Side-chain changes in a minibinder designed against SecB

The site on the preprotein translocase subunit SecB from Flavobacteriales posed a mixed chemical problem. Its helices, strand and loops placed nonpolar side chains beside charged and polar groups, which need new partners when a binder displaces their water. The effects of mutations in a 94-residue minibinder were assessed in silico, so all structures and outcomes were computed rather than measured.

Target sequence: MENKAAFSLEKYFFSKVDINLENRKSNDLGISFEPSGVFLSDSSSYELKFIFKADTEGGEIPFVAIECVATFKFENVNDIEEIPTYFYRNSIAIIFPYMRAFISTVTLQANIPPVILPTMNLSSLEKPLRENTTQI

Starting binder and first working design: QKFRMRYNQEVFKEFNKALAKLDKKYKQKLNEALKEFKDDDGEDAEEELEEMLQRAVDKFERKFDRLFAKFLKKQGYEDDDDLEELEELEEEEQ

Here is the predicted structure of the unmutated complex.
């Protein structure tokens, strides 16, 4: 086998947490996820940015917005075109449990009814992530 | 003055400790899956990676849900009190 495009999760953290209860207008919640990434060719690393937002019917400004930044390291990937397609879907799958747990915990600790997400298959975010990936 | 929130350190101490153990187990499973993928020369390597990752994710989410539900119960979000109160009202109306 030629050298495989292996990857590993190096670290992650939640870089932004914004809870603004003024923006909660109803009990009907809408949620969204916004993935993007940056491939760092000098270090063969990838920074995934994964943003969660919750809003309500009657308000369009999120009452919860949370950003996660995760760093992955590659072996045998030196250019953005060499990133295997399975990385995009698998990186999101790896990070989503952390995001889901953080959302529940941080909203509970804000002393409001917690935002509890179901388990979800986010494989549809593979294409948006790939299309929103740039190289430095 | 800005709004500030404090939380009960003792209540969250036990929860945070359990969460740290869960995180450690999940990371171990992630690393195991990625290492096996790196060493796997088979044509099914990608599918096997995705299956291993999905199992690790499912286990983490299942254990977190149990942990979080237990924590909610300690915080007073128990349904039992609500059910008992409702049952009492129904008996009086019968």
């Amino acid at each position: 086998m030629e050298n495989k495009a292996a990857f590993s999760l190096e670290k992650y953290f939640f870089s932004k947490v914004d809870i603004n209860l003024e923006n909660r207008k109803s009990n009907d919640l809408g949620i969204s996820f916004e993935p993007s990434g940056v491939f760092l060719s000098d270090s063969s690393s990838y920074e995934l940015k994964f943003i969660f937002k919750a809003d309500t019917e009657g308000g369009e400004i999120p009452f919860v917005a949370i950003e996660c930044v995760a760093t992955f390291k590659f072996e045998n990937v030196n250019d953005i075109e060499e990133i295997p397609t399975y990385f995009y879907r698998n990186s999101i799958a790896i990070i989503f449990p952390y995001m889901r747990a953080f959302i529940s915990t941080v909203t509970l600790q804000a002393n409001i009814p917690p935002v509890i997400l179901p388990t979800m298959n986010l494989s549809s975010l593979e294409k948006p992530l790939r299309e929103n990936t740039t190289q430095i | 003055q800005k709004f500030r929130m404090r939380y009960n350190q003792e209540v969250f101490k036990e929860f945070n400790k359990a969460l740290a153990k869960l995180d450690k187990k999940y990371k171990q499973k992630l690393n195991e899956a990625l290492k096996e993928f790196k060493d796997d020369d088979g044509e099914d390597a990608e599918e096997e990676l995705e299956e291993m990752l999905q199992r690790a994710v499912d286990k983490f989410e299942r254990k977190f849900d149990r942990l979080f539900a237990k924590f909610l119960k300690k915080q007073g979000y128990e349904d039992d009190d609500d059910l008992e109160e409702l049952e009492e009202l129904e008996e009086e109306e019968q």

The first variant combined F to V at position 12, A to S at position 45 and F to Q at position 60, and predicted affinity fell. Binder V12 lost the contact with target Q109, while S45 gained a hydrogen bond to target K4. Binder Q60 still lay against target P97, where an amide may have replaced the ring poorly, although the mutations were not separated.

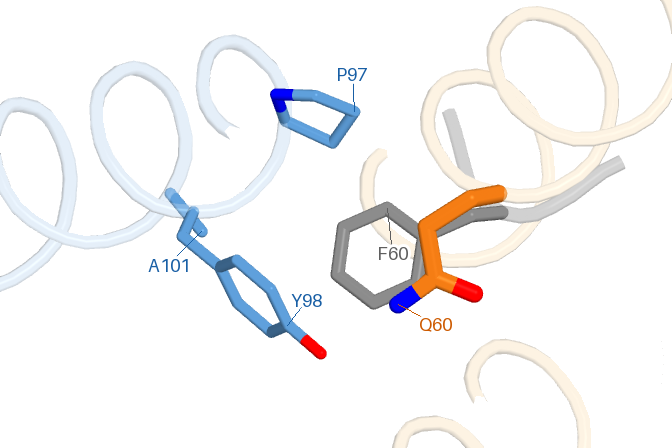
F to Q at position 60 near target P97, Y98 and A101, with the old side chain gray, the new one orange and target residues blue. Throughout, dashed lines are the polar contacts of just the one model drawn; the text counts only contacts that most of the models share.

Y to A at position 7, A to H at position 45 and L to H at position 53 left predicted binding about as tight. Position 7 made no stable contact either way, and binder H45 rested against target K4. Binder H53 kept target N90 and I94, reached F7 and hydrogen-bonded to N90, suggesting that this partly polar patch could accept a polar ring.

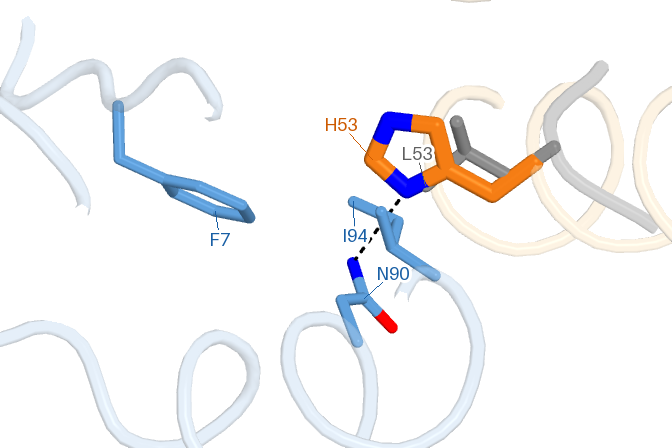
L to H at position 53 near target F7, N90 and I94.

F to I at position 12, alone, was predicted to be indistinguishable from the working design. This first-helix residue lost its contact with target Q109, which therefore seemed to contribute little.

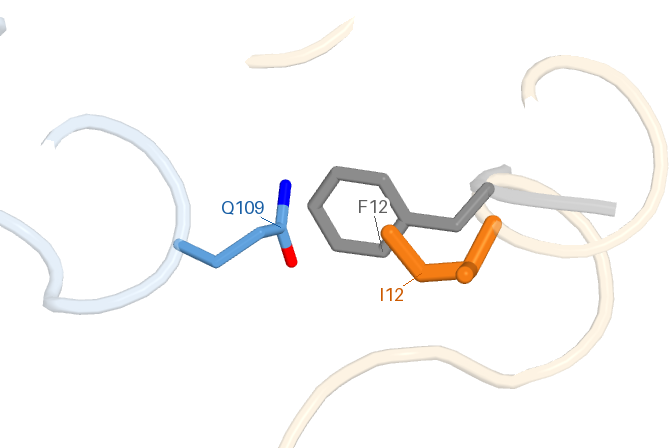
F to I at position 12 near target Q109.

K to W at position 38, F to V at position 64 and F to Q at position 68 pushed predicted binding sharply downward. Binder K38 had formed a salt bridge with target E75, while the two second-helix rings had covered target A101, S104, L108 and I116. Losing both charge and nonpolar bulk was a plausible cause, but the new complex could not be modelled reliably.

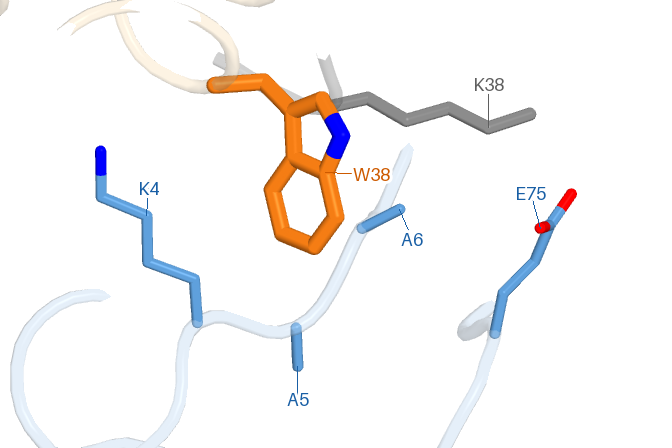
K to W at position 38 near target K4, A5, A6 and E75.

With L to D at position 34, E to Q at position 46 and E to Y at position 50, computed affinity fell steeply. The original residues had respectively contacted target F7 and S8, lain against target Y86 and paired with target R89. No dependable structure emerged, so any penalty for burying aspartate or breaking the salt bridge remained an inference.

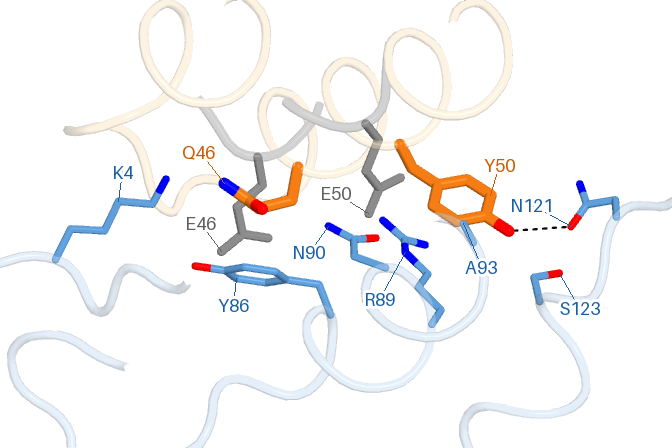
E to Y at position 50 and E to Q at position 46 near target Y86, R89 and N90.

F to L at position 64 left the binder with weaker predicted binding. The phenylalanine had covered target A101 and S104, whereas leucine contacted target P97, and binder F68 lost target I116. A broad ring probably filled the space above these small helical residues better.

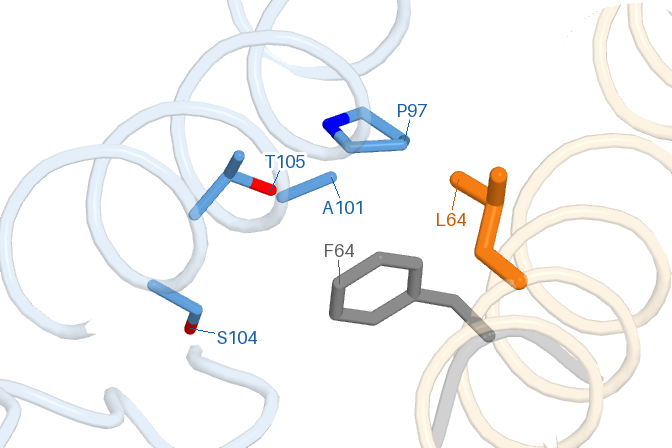
F to L at position 64 near target P97, A101 and S104.

L to M at position 30 was expected to bind much like the working design. Methionine retained target I94 and also reached target L9, but this extra nonpolar contact brought no evident benefit.

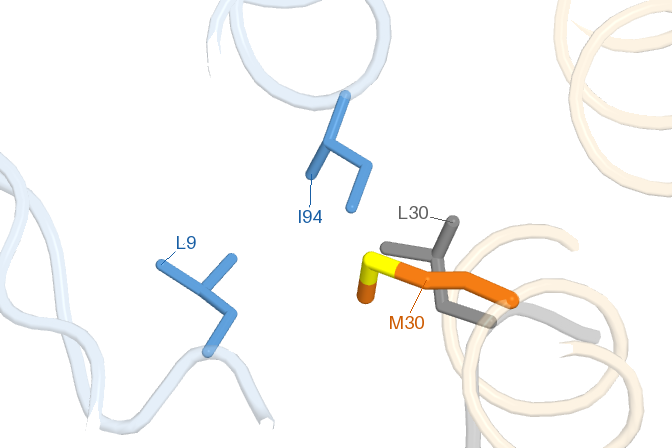
L to M at position 30 near target L9 and I94.

F to L at position 37 lowered predicted binding. Leucine still touched target K4 and Y86 and kept the backbone hydrogen bond to K4, so the contacts did not explain the loss.

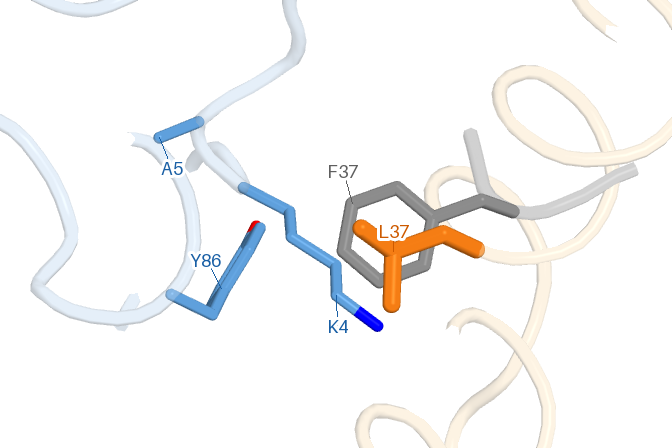
F to L at position 37 near target K4, A5 and Y86.

With F to W at position 37, modelled affinity also fell. Tryptophan kept the same partners and added target A5 and A6. Since both a smaller and a larger side chain fared worse, shape probably mattered more here than the extent of contact.

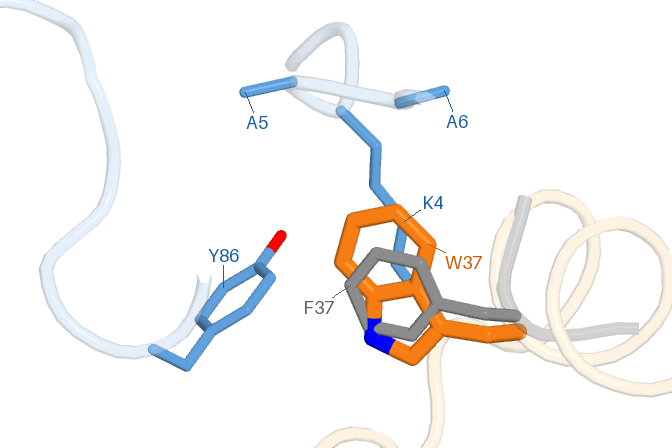
F to W at position 37 near target K4, A5, A6 and Y86.

D to E at position 23 gave tighter predicted binding, and this variant became the working design. Glutamate stayed against target Y98 but gave up aspartate's hydrogen bond to it. Meanwhile, binder Y26 gained target P97 and binder F60 gained target A101. The longer side chain may have let these rings settle better, although the Y26 contact had also appeared in neutral variants.

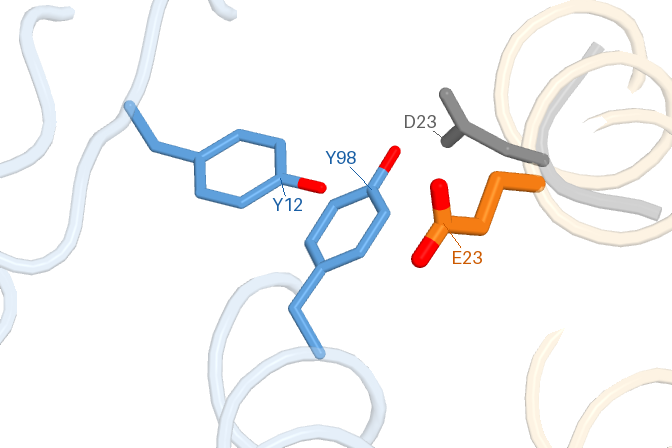
D to E at position 23 near target Y12 and Y98.

L to I at position 19, E to D at position 23 and E to I at position 50 gave a complex predicted to be far looser. Binder I19 lost a marginal contact with target T105, and D23 regained its hydrogen bond to target Y98 but not the packing. Binder I50 only grazed target R89, so loss of the salt bridge plausibly compounded the reversal at position 23.

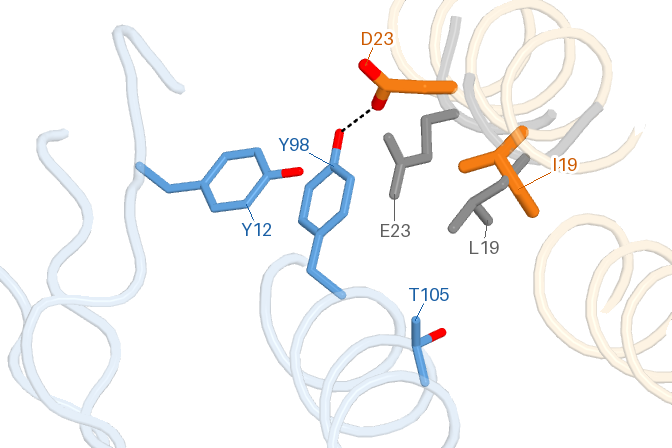
E to D at position 23 and L to I at position 19 near target Y12, Y98 and T105.

E to D at position 23, K to Q at position 38 and L to M at position 49 moved computed binding downward. Binder Q38 replaced the salt bridge to target E75 with a hydrogen bond, and residue 49 moved from target F7 to Y86. The ring contacts gained with binder E23 disappeared, so the reversal alone might have explained the decline.

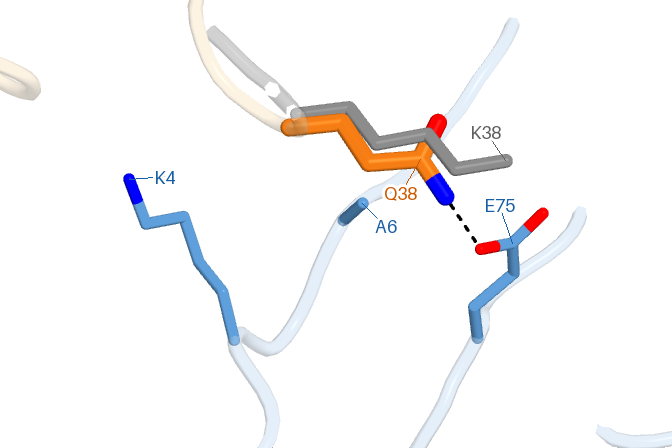
K to Q at position 38 near target K4, A6 and E75.

With Y to T at position 26, predicted affinity dropped markedly. Tyrosine had lain against target P97 and Y98 and hydrogen-bonded to the backbone of target I94. Threonine, apparently too short for either role, merely brushed Y98. New hydrogen bonds from binder K27 and N31 to the target strand did not compensate.

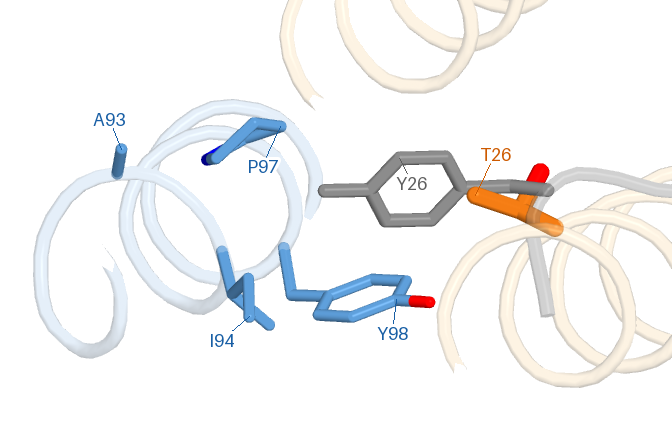
Y to T at position 26 near target I94, P97 and Y98.

F to M at position 12, K to R at position 27 and K to R at position 38 tightened predicted binding, and all three entered the working design. Binder M12 kept target Q109, and R38 kept the salt bridge to target E75. Where lysine had scarcely reached, binder R27 lay against target L9 and hydrogen-bonded to the backbone of L9 and E10. Arginine's multiple donors suit exposed strand carbonyls, a plausible source of the gain, but no variant isolated this mutation.

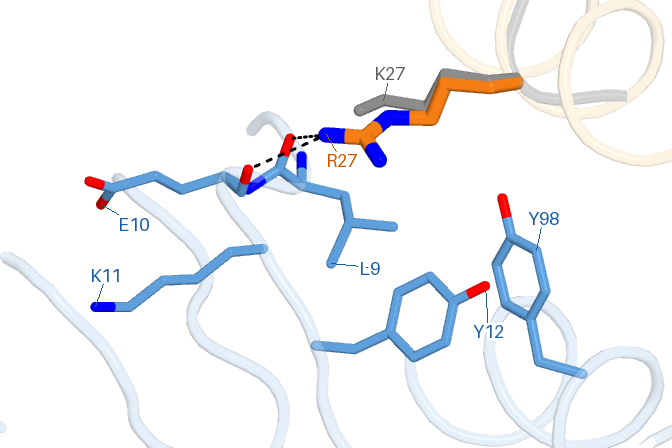
K to R at position 27 near target L9, E10 and Y98.

L to Y at position 34 was predicted to bind far more loosely than the working design. Tyrosine retained target F7 and S8, added I94 and hydrogen-bonded to the L9 backbone. However, binder R27 lost its packing against target L9, and binder R38 lost target A6, suggesting that the larger ring displaced its neighbours.

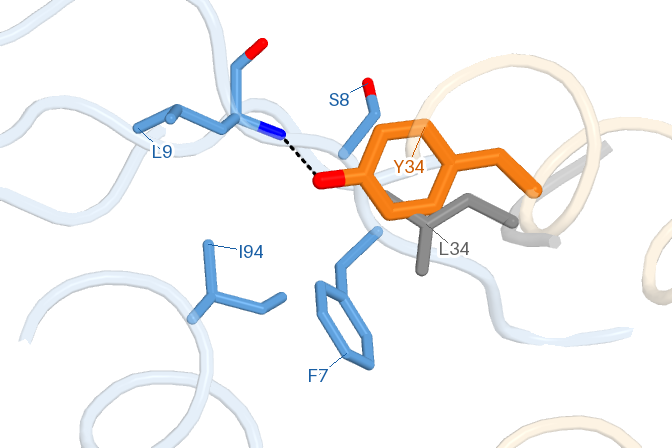
L to Y at position 34 near target F7, S8, L9 and I94.

F to L at position 37, E to R at position 51 and L to V at position 53 drove modelled binding far downward. Binder L37, previously unfavorable alone, still touched target Y86, and position 51 had no stable partner either way. The shorter binder V53 hardly reached target N90 and I94, possibly leaving a gap.

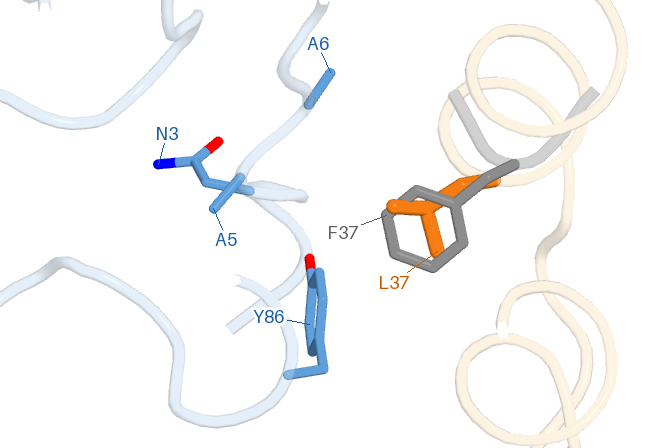
F to L at position 37 near target A5, A6 and Y86.

The best design overall therefore carried F to M at position 12, D to E at position 23, and K to R at positions 27 and 38. Its interface was modelled with confidence, and its predicted binding was far better than at the start.

Final sequence: QKFRMRYNQEVMKEFNKALAKLEKKYRQKLNEALKEFRDDDGEDAEEELEEMLQRAVDKFERKFDRLFAKFLKKQGYEDDDDLEELEELEEEEQ

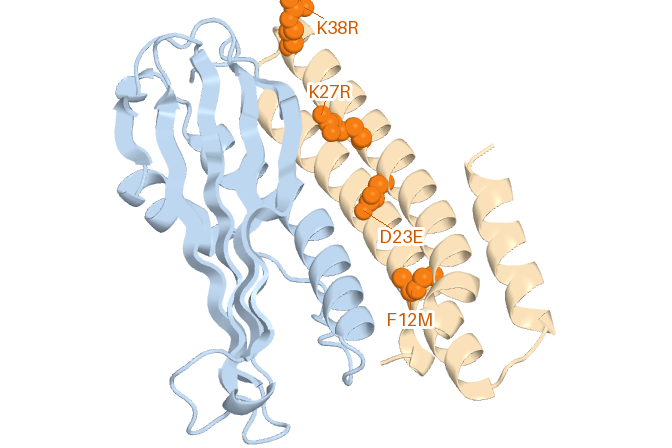
The final complex, with the target pale blue, the binder pale orange and side chains that differ from the start as orange spheres.

On the binder's first helix, the predictions favored E23 beside target Y98, Y26 across target I94, P97 and Y98, a compact L34 against target F7, and F37 against target Y86. As part of a combined change, they also favored R27 along the target strand and R38 opposite target E75. On the second helix they favored F64 over target A101 and S104. Combined variants gave less direct support to rings at positions 60 and 68, an acid at 50 facing target R89, and a side chain longer than valine at 53. Positions 12 and 30 tolerated other nonpolar residues. The predictions disfavored shortening residues 23, 26 or 64, enlarging 34, or resizing 37 in either direction, even when the change added a contact or hydrogen bond.